The binder covers a patch of strands and loops on the molybdopterin synthase sulfur carrier subunit from Flavobacterium, extending to the target's C-terminal tail. It is an 89-residue minibinder that meets this surface mainly through its first two helices. All structures and outcomes described here come from computational modelling and have not been checked by experiment.

Target sequence: MTIQIFGNLNDVVNKPFAVTYPVSVGAFKAILLQHFPELRSMSFQIAIDRQMNEDETLLLTENNEIALLPPFSGG

Starting binder: MTVEEVLERALRKSKEDLKKYLEENLEPGSYSEKELEYVLLVAENHIIKKVDIYIKLASEALGREVTEEEVEEAIKKILRKNLKEILAQ

The two are predicted to dock like this:
Amino acid sequence: MTIQIFGNLNDVVNKPFAVTYPVSVGAFKAILLQHFPELRSMSFQIAIDRQMNEDETLLLTENNEIALLPPFSGG
Amino acid sequence: MTVEEVLERALRKSKEDLKKYLEENLEPGSYSEKELEYVLLVAENHIIKKVDIYIKLASEALGREVTEEEVEEAIKKILRKNLKEILAQ
Repeated sequence: MTIQIFGNLNDVVNKPFAVTYPVSVGAFKAILLQHFPELRSMSFQIAIDRQMNEDETLLLTENNEIALLPPFSGG
Repeated sequence: MTVEEVLERALRKSKEDLKKYLEENLEPGSYSEKELEYVLLVAENHIIKKVDIYIKLASEALGREVTEEEVEEAIKKILRKNLKEILAQ
């Protein structure tokens, strides 16, 4: 599995979903929100290949490791 | 005094926040090495965004110019040590 879900995000991201690669981080987030609309009211951060990512234009392939994490200072 | 020792006091709240984050977001008991690496990653990334403040604080305390690299390394060491202490409970 290439997508790891942390904390209370598991309560929402709780089933498989299809993504066609390559895809930008921004488009990946849009696909995620389409499948799991409850995420729109939640804060989360994305890590790609064990680096925190804030660049929505970064291209993802099926070989990337993706993690969704609750924000640190948000408790 | 070392950079690490100076920053230990400045990061007291961050160390408390790391414990809270771990308790709120991971299942108690057996934490995988991968999960712990991600916990450290998110905490380090947040704290390092304020690195300029820590550079100034450490430089003033030590009476010399402290580099960004010294501060980043100290923050990583402090958080890794703190995580070990939390897990030893």

The patch includes the nonpolar target residues F6, A47, M52, A67, L69, P70 and F72, along with the charged R50, E54 and E65. Each design mutates the binder and is compared with its parent, the best design up to that point.

## Design 1: D17A+N45Y

The D17A+N45Y variant is predicted to be an improved binder and becomes the parent. In helix 1, A17 keeps the contact with target F72 and adds target G74. In helix 2, Y45 lies against target M52 as asparagine did, but also reaches target E54 and hydrogen-bonds to it. Binder E37 loses its salt bridge to target R50. Removing a charge beside F72 and covering more surface with a ring could both help.

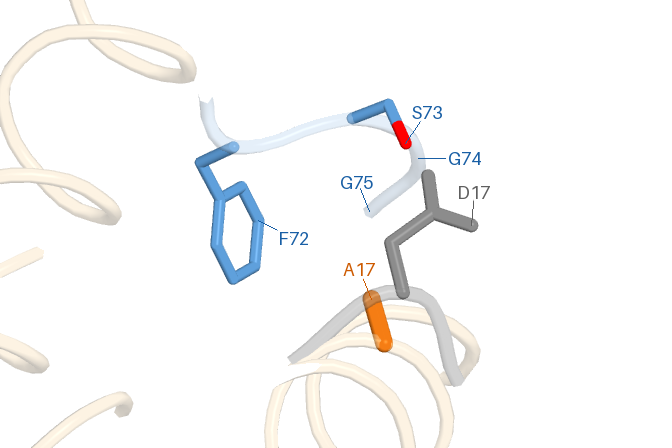
D17A near target F72, S73, G74 and G75, with the old side chain in gray, the new one in orange and target residues in blue. Throughout, dashed lines are the polar contacts of just the one model drawn; the text goes by what most predictions agree on, which may be fewer bonds.

## Design 2: E35K+Y38R

With E35K+Y38R, predicted affinity falls sharply. K35 still touches target F6 and adds Q4. R38 forms a salt bridge with target E65 and a hydrogen bond to Q4, but gives up the tyrosine's packing against target A47, R50 and L69. The new polar bonds probably cannot replace a ring on this largely nonpolar strand surface.

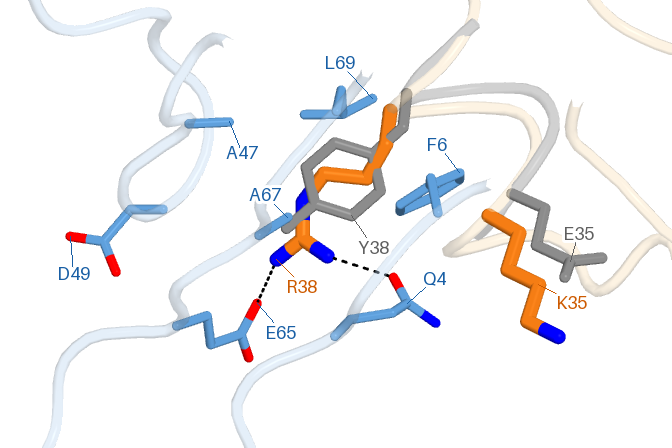
Y38R and E35K with target Q4, F6, A47, E65, A67 and L69.

## Design 3: L18V+K34E+Y45H

After L18V+K34E+Y45H, the binder is expected to bind as before, and the parent stays. V18 still meets target F72, and H45 preserves the tyrosine's contacts with target M52 and E54. E34 exchanges a salt bridge with target E65 for one with target R50, leaving a like charge nearby either way, so the reversal may be an even trade.

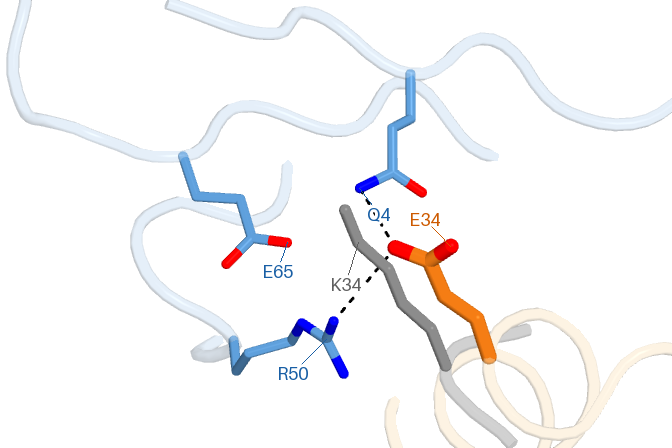
K34E with target Q4, R50 and E65.

## Design 4: Y45E

With Y45E, the binder ends up binding worse in the model. Glutamate still touches target M52 but loses the packing and hydrogen bond with target E54, which probably repels it. Binder E37 regains its salt bridge to target R50, evidently without making up the loss.

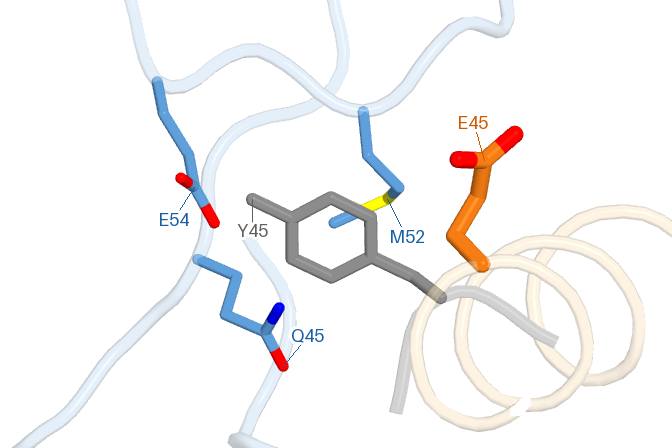
Y45E with target Q45, M52 and E54.

## Design 5: K13S+A17L

Following K13S+A17L, predicted affinity decreases relative to the parent. S13 loses the lysine's marginal contact with target G75, while L17 keeps target F72 but loses G74. A small residue at 17 may let the tail lie closer, although the two mutations are not tested apart.

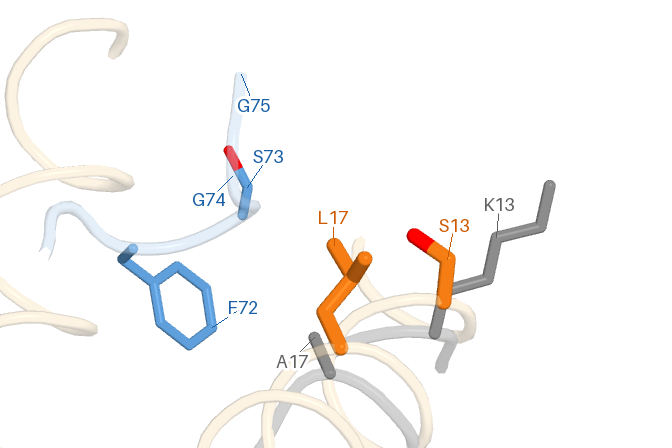
A17L and K13S with target F72, S73, G74 and G75.

## Design 6: N25Q+K34R+Y38L

The N25Q+K34R+Y38L variant underperforms the parent in predicted binding. Q25 loses the backbone hydrogen bond to target G7, and R34 loses the salt bridge to target E65. L38 retains target F6, A67 and L69, but neither reaches A47 and R50 nor hydrogen-bonds to E65. Binder H46 also lets go of the tail backbone. Any of these losses could contribute.

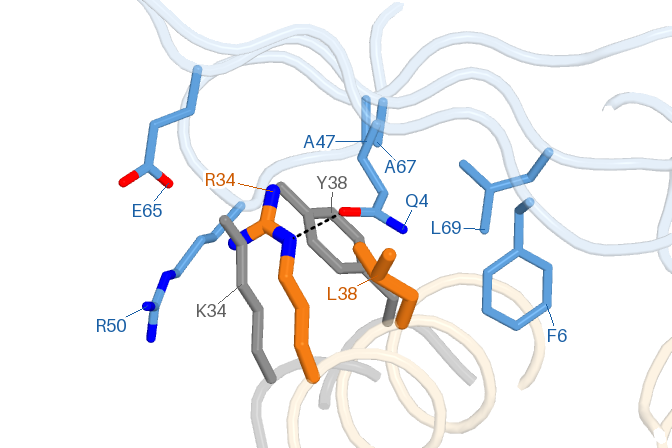
Y38L and K34R with target Q4, F6, A47, R50, E65, A67 and L69.

## Design 7: H46T

H46T gives a binder predicted to be equivalent, and it is not retained. Threonine stays against target F72 but lacks the histidine's hydrogen bonds to the backbone of target F72 and G74. Binder I47 gains contact with F72, while A17 loses G74. The hydrogen bonds appear dispensable, perhaps because new packing offsets them.

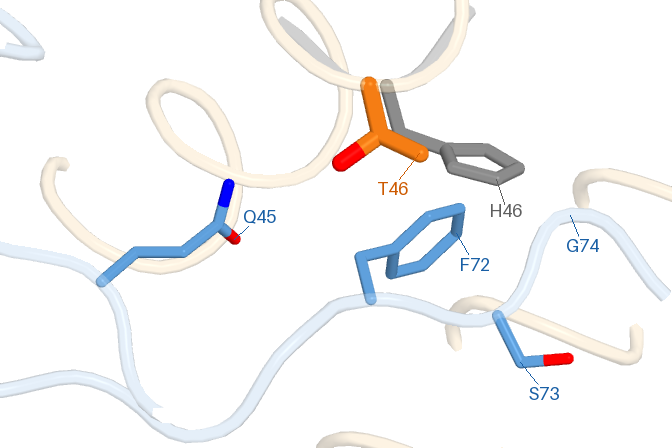
H46T with target Q45, F72, S73 and G74.

## Design 8: Y54F

With Y54F, predicted affinity is flat and the parent stays. The tyrosine, in helix 2, only grazes target G75, and phenylalanine makes no lasting contact. The hydroxyl seems to contribute little in this parent.

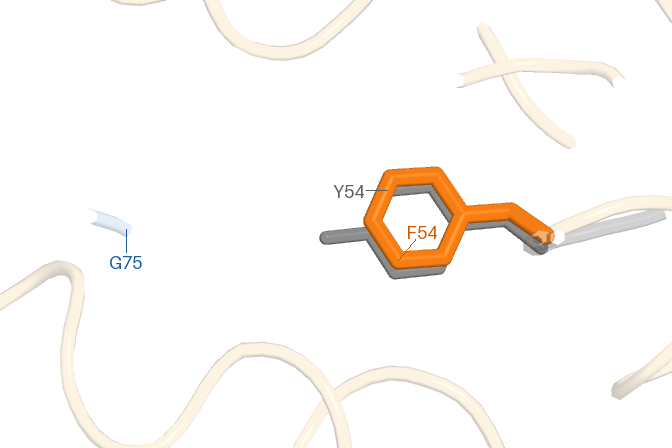
Y54F with target G75.

## Design 9: H46T+K50R+N82F

After H46T+K50R+N82F, the binder is predicted to bind more tightly, and it becomes the parent. Binder K50 had no stable contact, whereas arginine rests against target G75 and hydrogen-bonds to its backbone. T46 again keeps only packing on target F72, which binder I47 joins, and binder E37 pairs with target R50. Position 82, in helix 3, stays off the interface. Since H46T alone is neutral, the arginine's reach to the tail is a plausible cause, but an indirect effect of N82F cannot be excluded.

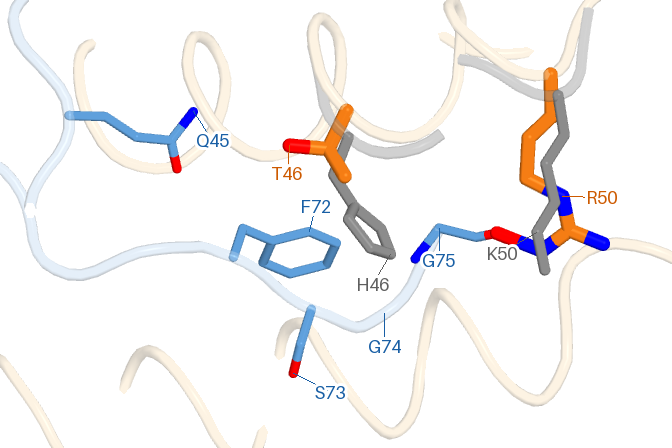
H46T and K50R with target Q45, F72, S73, G74 and G75.

## Design 10: Y45R+R50M

With Y45R+R50M, the modelled binder ends up binding far worse. R45 touches target M52 but, despite its complementary charge, does not engage target E54. Binder M50 cannot supply the arginine's hydrogen bond and loses target G75 altogether. Both losses probably matter.

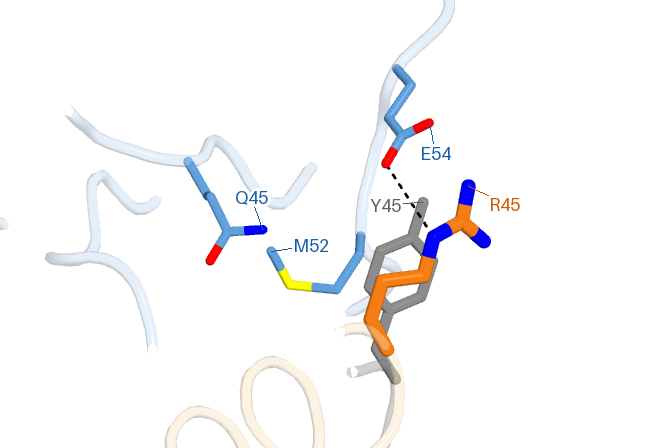
Y45R with target Q45, M52 and E54.

## Design 11: V42I

Following V42I, predicted affinity increases, and this design becomes the parent. Valine in helix 2 touches target M52 and F72; isoleucine keeps both and also reaches target Q45, L69 and P71. The extra methylene group probably fills spare room in a mostly hydrophobic hollow.

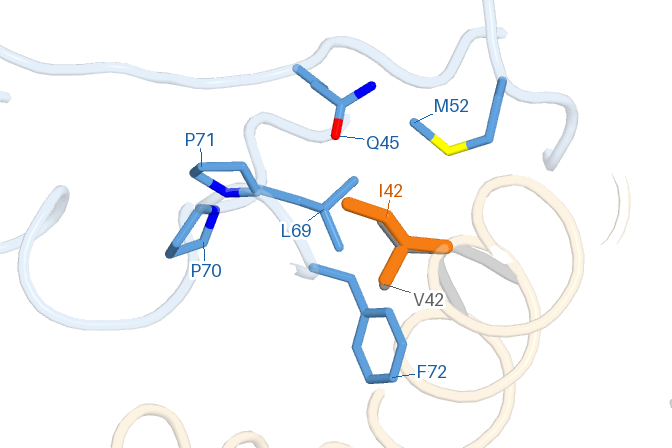
V42I with target Q45, M52, L69, P70, P71 and F72.

## Design 12: K49R+R50Y

The K49R+R50Y variant falls short of the parent in predicted binding. R49 preserves the salt bridge to target E54, but binder Y50 loses the hydrogen bond to target G75 and scarcely reaches it. The weakened hold on the tail is the likelier cause.

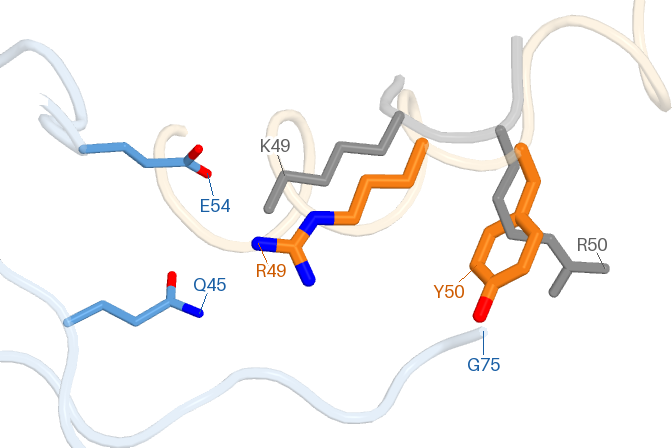
K49R and R50Y with target Q45, E54 and G75.

## Design 13: K34N+I42Y

K34N+I42Y yields a binder predicted to be severely impaired. N34 trades the salt bridge with target E65 for hydrogen bonds to target Q4 and R50. Y42 keeps the isoleucine's partners and adds a hydrogen bond to the backbone of target F72. The contacts alone do not explain so large a decline, though tyrosine may be too bulky for the hollow.

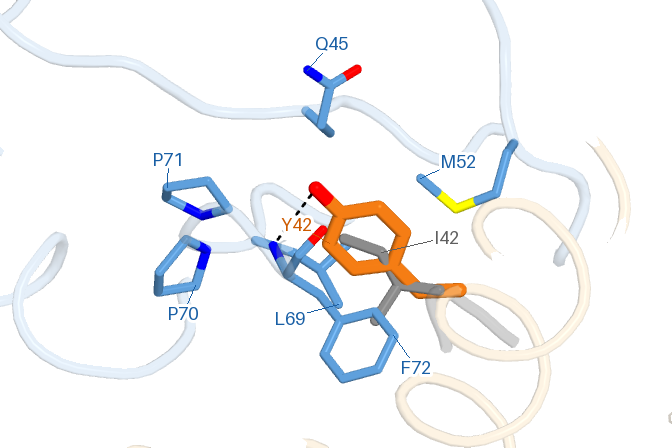
I42Y with target Q45, M52, L69, P70, P71 and F72.

## Design 14: I42V+T46H

With I42V+T46H, predicted affinity goes down. V42 withdraws from target Q45, L69 and P71. H46 gains packing and a hydrogen bond with target Q45, while binder L18 loses target F72. Because histidine and threonine were interchangeable earlier, the smaller residue at 42 probably accounts for the decline.

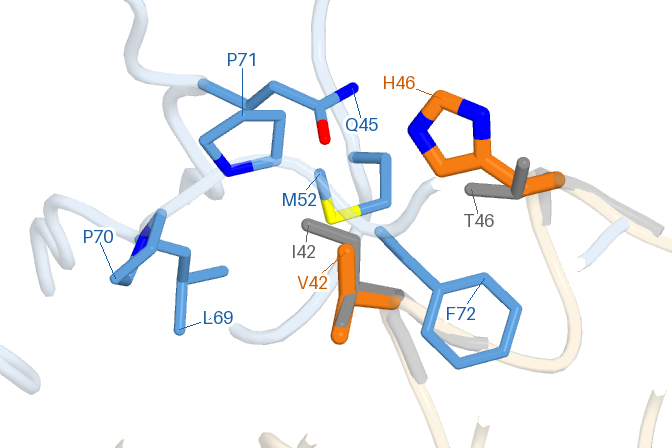
I42V and T46H with target Q45, M52, L69, P70, P71 and F72.

## Design 15: L57I

After L57I, the binder is expected to bind as before, and the parent stays. Neither side chain at this helix 2 position makes lasting contact with the target, consistent with a neutral exchange.

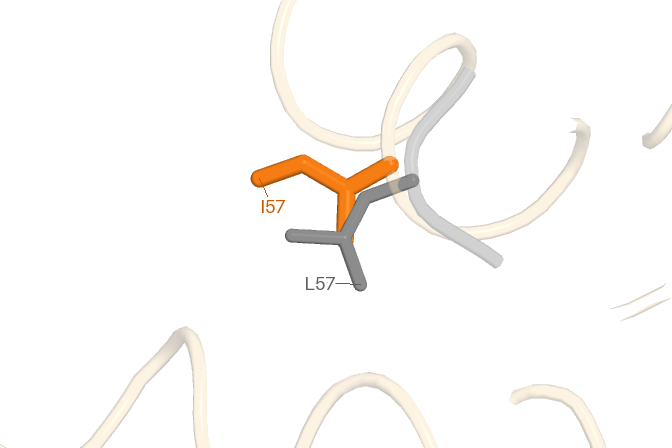
L57I, with no target residue near enough to be drawn.

## Design 16: Y45F

With Y45F, the binder ends up binding about as well in the model, and tyrosine is retained. Phenylalanine covers target M52 and E54 without the hydrogen bond to E54. This suggests that the ring matters more than the hydroxyl.

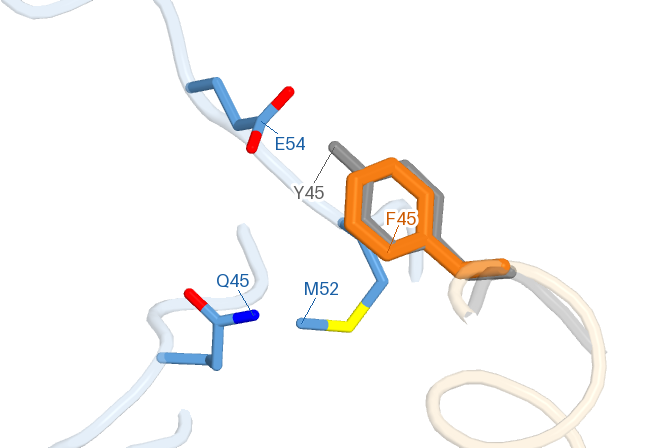
Y45F with target Q45, M52 and E54.

## Design 17: A43M+Y45N+I47Y

Following A43M+Y45N+I47Y, predicted affinity decreases greatly. N45 leaves target M52 and E54 for target Q51 and the backbone of target R50. M43 still meets target F72, but Y47 only brushes it. Binder R50 loses target G75, and binder N25 no longer packs against target G7. Losing the ring at 45 while crowding F72 may displace the binder.

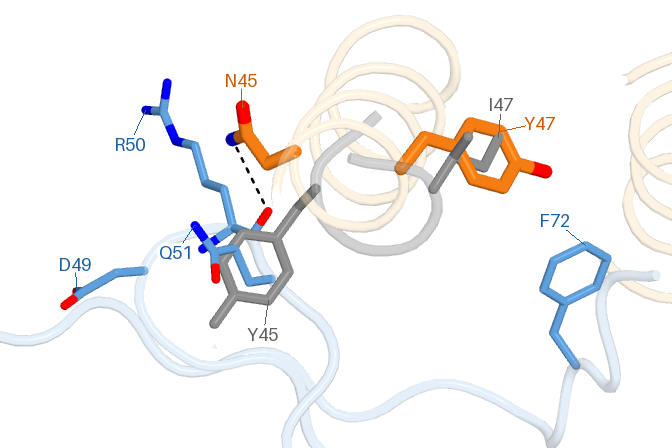
Y45N and I47Y with target D49, R50, Q51 and F72, with the old binder overlaid on the new pose.

## Design 18: Y38M+L41D+I42T

The Y38M+L41D+I42T variant greatly underperforms the parent in predicted binding. M38 loses target A47 and the hydrogen bond to target E65. D41 replaces packing against target R50, Q51 and M52 with a salt bridge to that arginine, and T42 retains only M52. Together these mutations strip much of the nonpolar contact from helix 2, which likely outweighs the new ion pair.

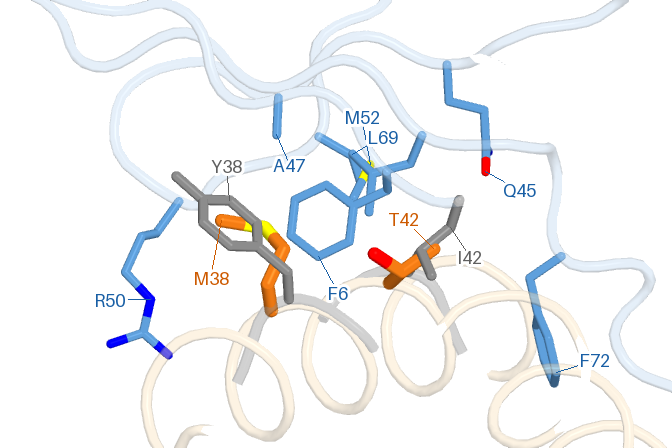
Y38M and I42T with target F6, Q45, A47, R50, M52, L69 and F72.

## Design 19: E35H+T46Y

E35H+T46Y gives a binder predicted to be impaired. H35 touches target F6 as glutamate did. Y46 keeps target F72 and adds packing and a hydrogen bond with target Q45, but binder L18 loses F72. The larger ring may nudge F72 away from helix 1, although the contacts do not settle the cause.

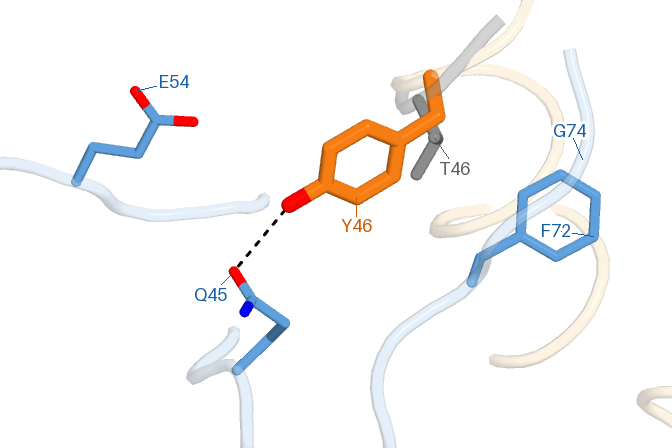
T46Y with target Q45, E54, F72 and G74.

## Preferences of the target

The best design overall is design 11, which carries D17A+V42I+N45Y+H46T+K50R+N82F. Its interface is modelled with confidence, and it is predicted to bind far better than the starting binder.

Final binder: MTVEEVLERALRKSKEALKKYLEENLEPGSYSEKELEYVLLIAEYTIIKRVDIYIKLASEALGREVTEEEVEEAIKKILRKFLKEILAQ

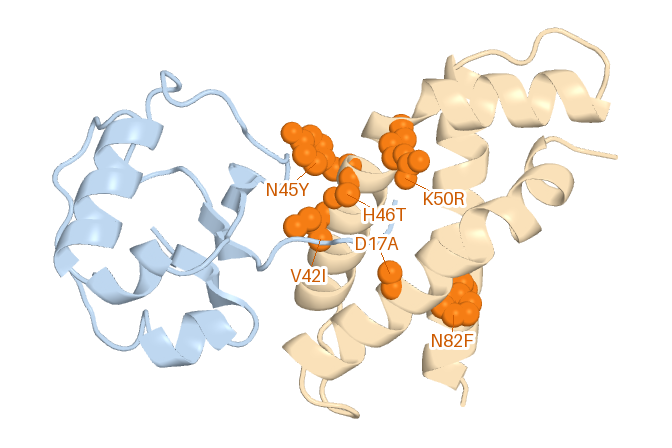
The final complex, with the target in pale blue, the binder in pale orange and side chains that differ from the start as orange spheres.

The predictions favor close nonpolar packing along helix 2. Binder position 42 is best served by isoleucine, which fits among target M52, L69, P71 and F72 better than valine; designs with threonine or tyrosine there fare poorly. Position 45 favors an aromatic ring across target M52 and E54, either tyrosine or phenylalanine, and apparently histidine too. Y38 over target F6, A47 and A67, and L41 beside target M52, appear worth keeping, although they are only replaced alongside other mutations.

At the tail, the predictions favor arginine at binder position 50 to reach target G75, and possibly a small residue at 17. Binder L18, Y21, A43, T46 and I47 surround target F72. At the edges of the final interface, binder N25 hydrogen-bonds to target G7, K34 pairs with target E65, and K49 pairs with target E54.

The predictions disfavor an acid at binder position 45, and designs that add bulk around target F72 at positions 17, 43, 46 or 47 also tend to rank lower. Above all, they argue against giving up nonpolar packing for a new salt bridge or hydrogen bond.